# Mutating a minibinder against a KaiB family protein

The target is a circadian clock KaiB family protein from Nocardioides sp.

Target sequence: MNHDCAIEPGDQAEVSHQFRLFIAGASPRSARARNNLVRVCDDTVPGDYAIEVVDVLDQPDLAEDFSVLATPLVVRVTPLPPRRAVGDFTDLQRLAAAMDLYRLPQEESTT

Starting binder sequence: GEEIEEESFDFNGIKITIRNRRGSRSLEIIFEDENGNRKKIKKEKDKDDKTQKQTVKTPFFIFIVRFFFSDDPDRPPRPYVEIDPAQ

In silico complex, binder last:
């Protein structure tokens, strides 16, 4: 599953959650990060997010504007204040917490 | 500012800091555990070097560090680092 055709320009005009995912080329870690971010967004803010994937090797000016040094890096650009996290996001609950996405019914109640 | 860029993040109590001084031909990565023990590595920025990974061993974790550099002929290559804990 990618962000599917449902996330294309016609559907994302009014989404509340906008993410940029910075990667460095096509790596297994970059692919895992993208899939995990999509999974967390689908679980917490379904239909209300957009993800722009930015390969820093292709768009170095944008990566510099965001001071990207580590990849994969996700930035929640909106809502403000912005949130950023580095990793491949294997721990989905940690990613959700880092992005301030607390829509899951079983959020860390046990520790 | 513009002269020094840093990114810091945590992996299981290890603070990892990537430091890039603009105009420098090298970047630094610092691994610091909860006891303050530090390990620093340094990597020359070189877009032509196809050997782009190092294994970094700390007392508790092994990290594979992959380096990527942007192609910018008019200034030092901009570095990007992917850090992966070993399984």
């Amino acid at each position: 599953m990618n962000h599917d055709c449902a996330i294309e320009p016609g559907d994302q005009a009014e989404v509340s959650h906008q993410f940029r995912l910075f990667i460095a080329g096509a790596s297994p870690r970059s692919a895992r990060a993208r899939n995990n971010l999509v999974r967390v967004c689908d679980d917490t803010v379904p239909g209300d997010y957009a993800i722009e994937v930015v390969d820093v090797l292709d768009q170095p000016d944008l990566a510099e504007d965001f001071s990207v040094l580590a990849t994969p890096l996700v930035v929640r650009v909106t809502p403000l204040p912005p949130r950023r996290a580095v990793g491949d996001f294997t721990d989905l609950q940690r990613l959700a917490a880092a992005m301030d996405l607390y829509r899951l019914p079983q959020e860390e109640s046990t520790t | 500012g513009e002269e020094i860029e840093e990114e810091s993040f945590d992996f299981n109590g290890i603070k990892i800091t990537i430091r890039n001084r603009r105009g420098s031909r090298s970047l630094e990565i610092i691994f610091e555990d909860e006891n303050g023990n530090r390990k620093k590595i340094k990597k020359e920025k070189d877009k032509d070097d196809k050997t782009q990974k190092q294994t970094v061993k700390t007392p508790f974790f092994i990290f594979i560090v992959r380096f990527f550099f942007s192609d910018d002929p008019d200034r030092p290559p901009r570095p990007y680092v992917e850090i992966d804990p070993a399984q």

All structures and binding outcomes here are computed, and none has been tested by experiment.

## Trial 1: I to E at position 83

The backbone of binder I83 hydrogen-bonds to target R29. What happens when its side chain becomes acidic?

Prediction: A large loss, with no reliable placement of the binder on the target. That leaves no contacts to explain the result.

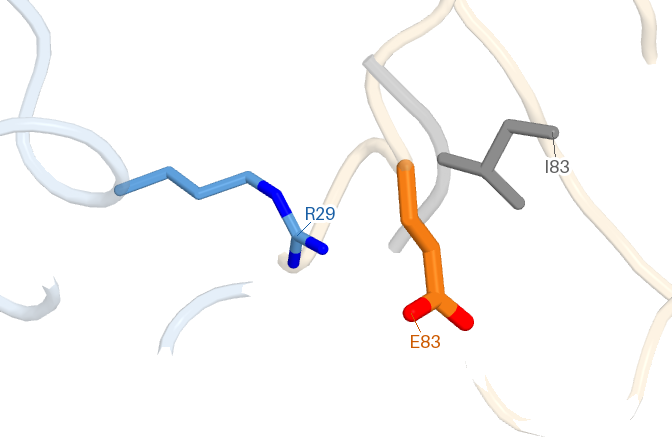
I to E at position 83 near target R29, with the old side chain gray, the new one orange and the target blue. These views use one predicted model apiece and draw its polar contacts as dashes; the discussion ignores those that don't recur across predictions.

## Trial 2: E to F at position 82

Binder E82 hydrogen-bonds to target S27 and rests against R29 and P72. How does an aromatic ring fare here?

Prediction: The mutation is computed to be unfavorable. F82 trades those contacts for target A24, suggesting that the polar interaction is worth more than the new packing.

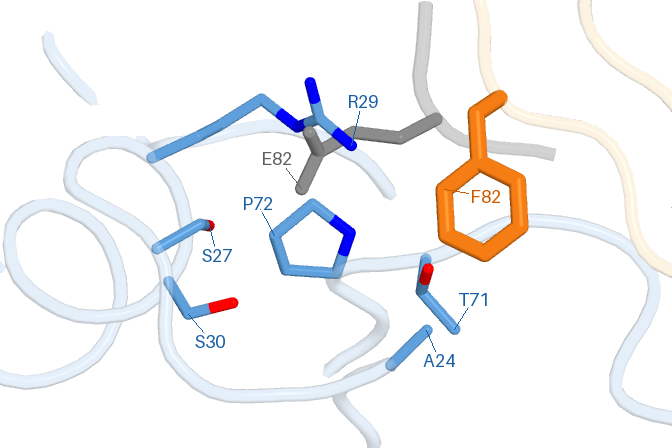
E to F at position 82, with target A24, S27, R29 and P72.

## Trial 3: E to S at position 5, R to K at 22, E to R at 82

Binder E5 touches target L69, R22 forms a salt bridge with target E64, and E82 meets target S27, R29 and P72. What if all three change?

Prediction: Binding is far less likely by the model, which finds no convincing complex. R82 may repel target R29, though its effect is not isolated.

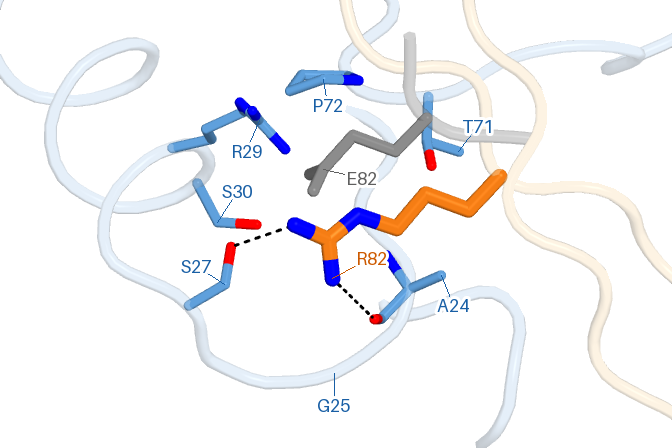
E to R at position 82, with target S27, R29 and P72.

## Trial 4: N to H at position 20

Binder N20, in strand 2, lies against target L69. Does histidine suit this spot?

Prediction: A gain, making this design the current lead. H20 keeps that contact, perhaps covering the leucine better with its ring. Binder D10 adds a salt bridge to target R94, and binder V81 reaches target A70.

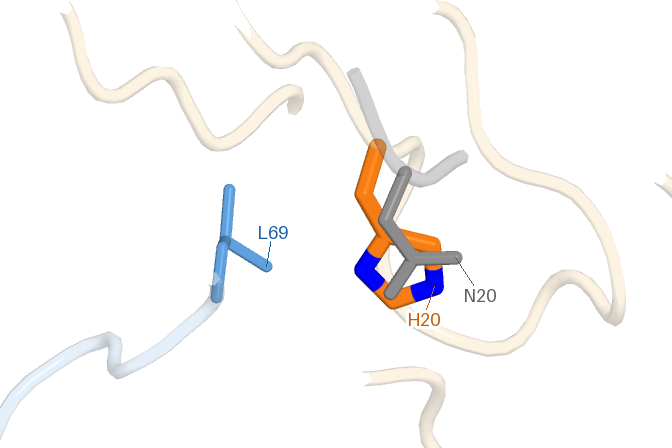
N to H at position 20, beside target L69.

## Trial 5: R to K at position 78

Binder R78 leans on target E64 and hydrogen-bonds to the backbone of V68. Does the choice of basic residue matter?

Prediction: Binding is essentially unchanged in the model, and the current lead keeps arginine. K78 preserves the hydrogen bond and forms a salt bridge with target E64, apparently filling the same role.

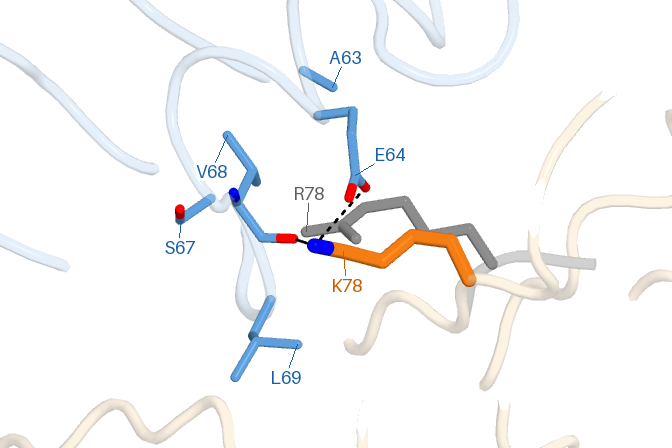
R to K at position 78, with target E64 and V68.

## Trial 6: I to F at position 18

Binder I18, in strand 2, contacts target L69 and A70. What does a larger hydrophobic residue do?

Prediction: It is expected to impair binding severely. F18 retains only target A70, so the ring probably fits poorly beside L69.

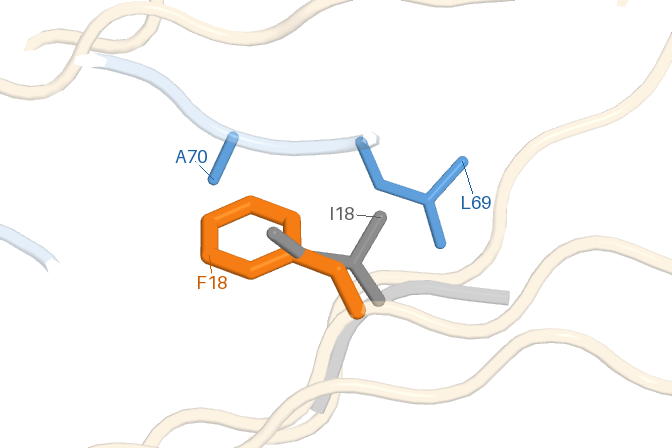
I to F at position 18, with target L69 and A70.

## Trial 7: R to H at position 75, E to L at 82

Binder loop residue R75 forms salt bridges with target D61 and E64. In the current lead, E82 only grazes the target around S27 and P72. What follows from removing both charges?

Prediction: A large loss. H75 hydrogen-bonds to target D61 but forms neither salt bridge, and L82 makes little contact. Binder D72 also sits near the like-charged target D61, so poorer charge matching is a plausible cause.

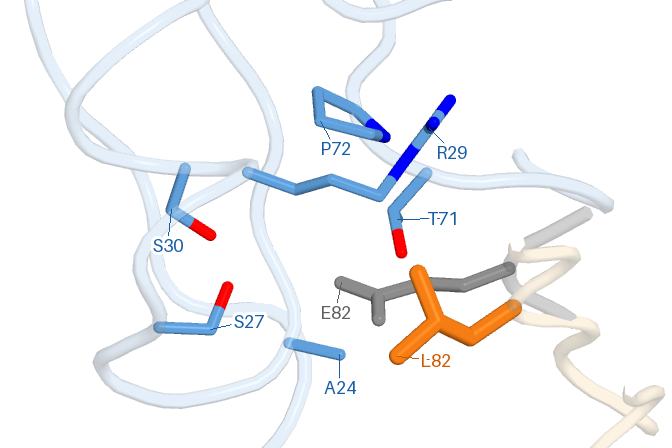
E to L at position 82, with target R29, T71 and P72.

## Trial 8: R to K at position 22, F to Y at 68, D to E at 84

Binder R22 and D84 pair with target E64 and R29 respectively, while F68 touches target A24. How do these conservative mutations add up?

Prediction: The design is less likely to bind, by the model. Y68 and E84 keep their partners, but K22 loses its salt bridge. No single mutation can be assigned the blame.

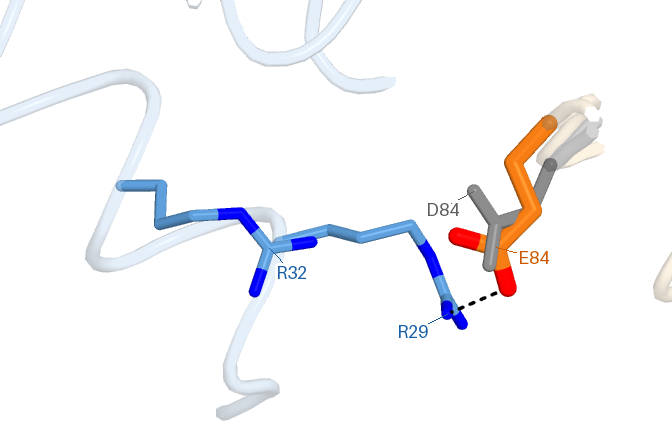
D to E at position 84, with target R29 and R32.

## Trial 9: P to V at position 79

Binder P79, in strand 7, only brushes target V68 and L69. What does valine do in its place?

Prediction: It is computed to be highly unfavorable, and no dependable complex emerges. Contacts do not explain this; proline's rigid backbone may help shape the strand.

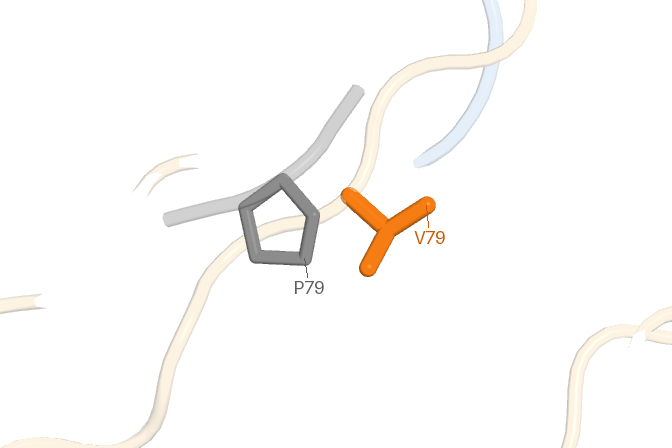
P to V at position 79, with no target residue near enough to draw.

## Trial 10: E to M at position 6, F to Y at 9, R to L at 78

Binder E6 skims target L69, F9 rests on target V86, and R78 engages target E64 and the V68 backbone. How does this combination fare?

Prediction: A large loss. M6 and Y9 make much the same contacts as before, while binder E7 leaves target V86. The L78 side chain cannot hydrogen-bond to target V68, a likely contributor.

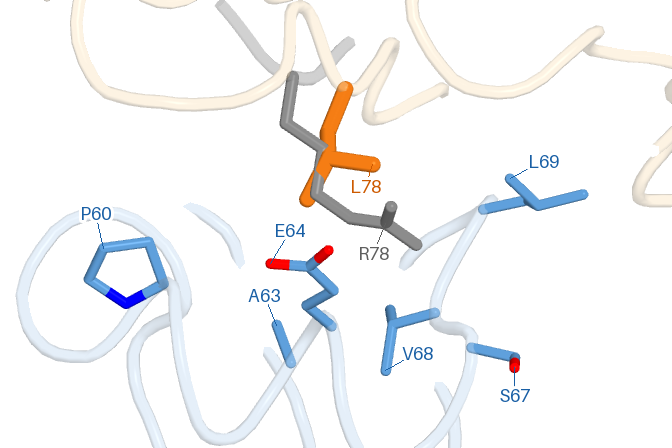
R to L at position 78, with target E64 and V68.

## Trial 11: R to K at position 22, D to R at 72

Binder R22 pairs with target E64, whereas binder D72 has no lasting target contact. What comes of mutating these loop residues?

Prediction: The pair is computed to be favorable and joins the current lead. K22 again loses its salt bridge, but R72 lies against target P60 and bridges to D61 and E64. Reversing the charge beside this acidic helix probably drives the gain, although it is not tested alone.

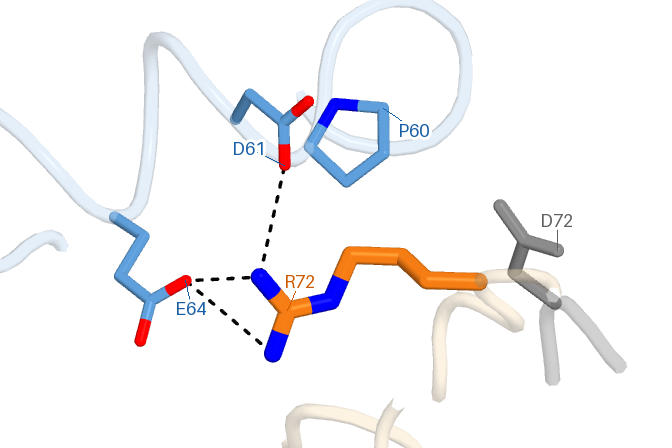
D to R at position 72, with target P60, D61 and E64.

## Trial 12: R to Y at position 78

Binder R78 still contacts target E64 and the V68 backbone. How does tyrosine compare?

Prediction: It is expected to impair binding. Y78 lies along target E64, V68 and L69, but that packing apparently cannot repay the lost charge and hydrogen bond. Binder F68 also lets go of target A24 and L57.

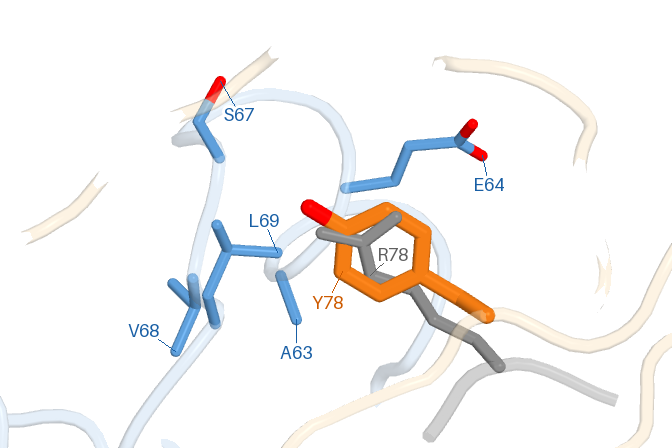
R to Y at position 78, with target E64, V68 and L69.

## Trial 13: R to E at position 78, P to E at 85

Binder R78 adjoins target E64 and V68, and P85 lightly contacts target R29. What if both become acidic?

Prediction: A loss. E85 finds no stable partner, while E78 gives up the backbone hydrogen bond and probably repels target E64.

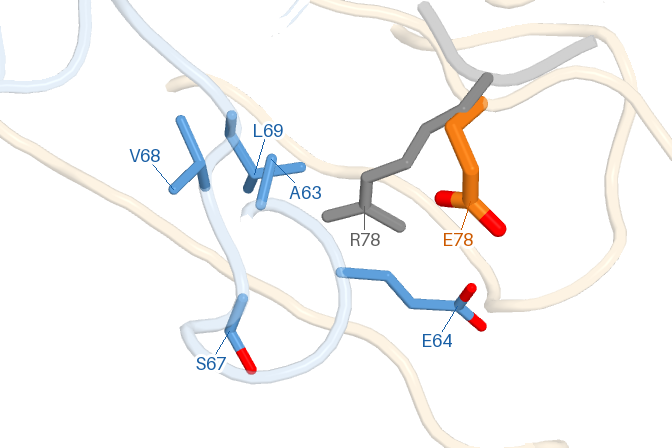
R to E at position 78, with target E64 and V68.

## Trial 14: L to Q at position 27, V to F at 81

Binder L27, in strand 3, hardly reaches target L69. Binder V81 touches target A70 and makes backbone hydrogen bonds with L69 and T71. What do these replacements do?

Prediction: Binding becomes far less likely, by the model. F81 keeps the backbone bonds but loses target A70, and binder I83 loses its bond to target R29. The ring may crowd the strand, or Q27, still marginal to the interface, may unsettle the fold.

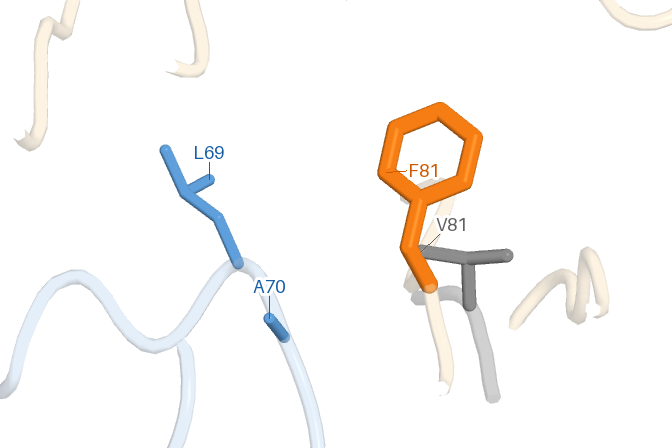
V to F at position 81, with target L69 and A70.

## Trial 15: I to V at position 18, T to I at 55, Y to V at 80

Binder I18 meets target L69 and A70, binder T55 has no consistent target contact, and binder Y80 covers target V56, A63, V68 and L69. What is the combined effect?

Prediction: The mutations are expected to improve binding, and all enter the current lead. V18 keeps target L69, V80 touches target V56 and T71, and I55 stays off the interface. Binder F9 reaches target A70, while S70 and R78 reach target P60. Smaller side chains may permit a closer fit, but the credit cannot be divided.

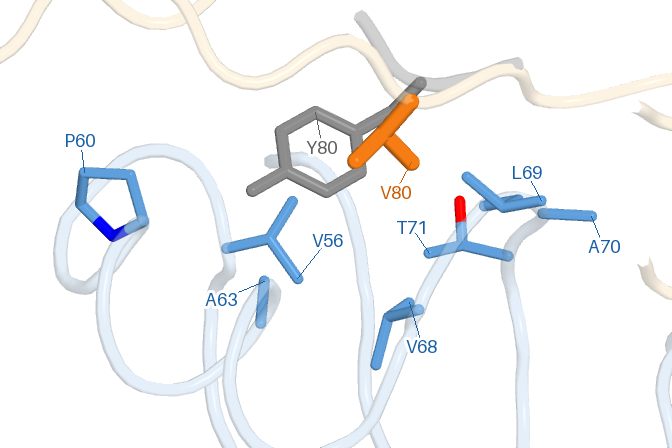
Y to V at position 80, with target V56, A63, V68 and T71.

## Trial 16: E to Q at position 5, S to I at 70, V to I at 81

Binder E5 hydrogen-bonds to target S67 and touches L69, S70 meets target P60, and V81 runs along target L69 to T71. How does changing them affect the design?

Prediction: The result is computed to be unfavorable. I70 adds target V56 and L57, and I81 preserves the backbone pairing, but Q5 nearly disengages. Losing its hydrogen bond may outweigh the added packing.

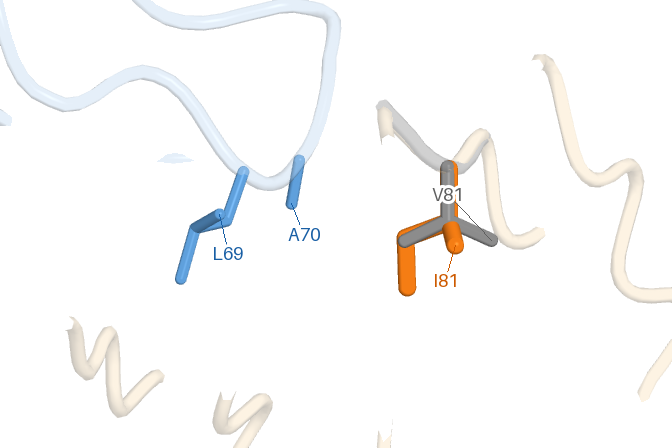
V to I at position 81, with target L69 and A70.

## Trial 17: R to Y at position 78, D to I at 84

Binder R78 contacts target P60, A63, E64 and V68, while D84 forms salt bridges with target R29 and R32. How do uncharged replacements fare?

Prediction: A large loss, with the binder shifting position. Y78 hydrogen-bonds to the target backbone at A63 and V68, but I84 forms no salt bridges and binder E5 loses its contacts. Tyrosine alone is unfavorable in trial 12, and removing the acid probably adds to the cost.

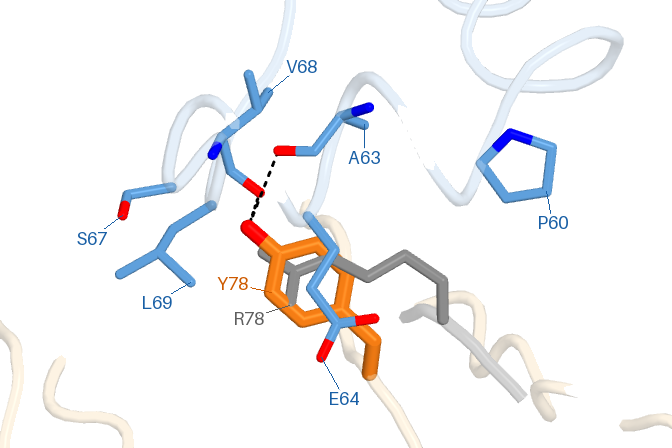
R to Y at position 78, with target A63, E64, V68 and L69.

## The final design and what the target wants

The best design comes from trial 15 and is predicted to be far more likely to bind than the start. It carries H20, K22, R72, V18, I55 and V80.

Final binder sequence: GEEIEEESFDFNGIKITVRHRKGSRSLEIIFEDENGNRKKIKKEKDKDDKTQKQIVKTPFFIFIVRFFFSDRPDRPPRPVVEIDPAQ

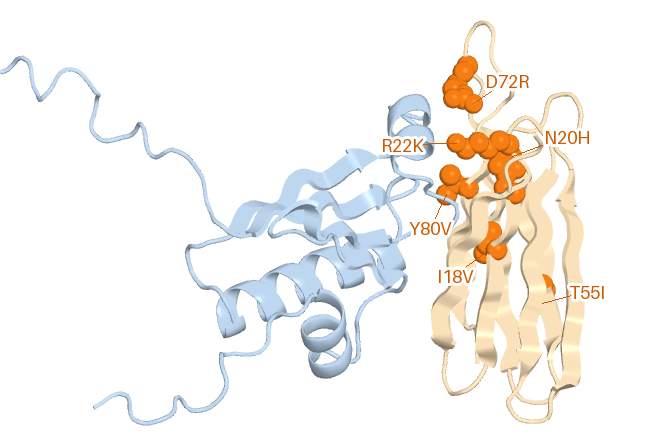
The final complex, with the target pale blue, the binder pale orange and mutated side chains as orange spheres.

The predictions favor a binder strand that pairs its backbone with target L69 and T71 through V81, with P79 and I83 preserved nearby. Compact hydrophobic residues suit binder positions 18, 80 and 81, with H20 against target L69 and F9 against target A70 and V86.

They also favor matched charges. Basic side chains at binder positions 72, 75 and 78 face the target helix bearing D61 and E64, with position 78 also hydrogen-bonding to the target's V68 backbone. Acids at binder positions 82 and 84 face target S27, R29 and R32, while binder E5, E7 and D10 engage target S67, R84 and R94 respectively.

By the model, the things to avoid are phenylalanine at position 18 and possibly 81, loss of the positive charge at 78, and replacement of the glutamate at 82.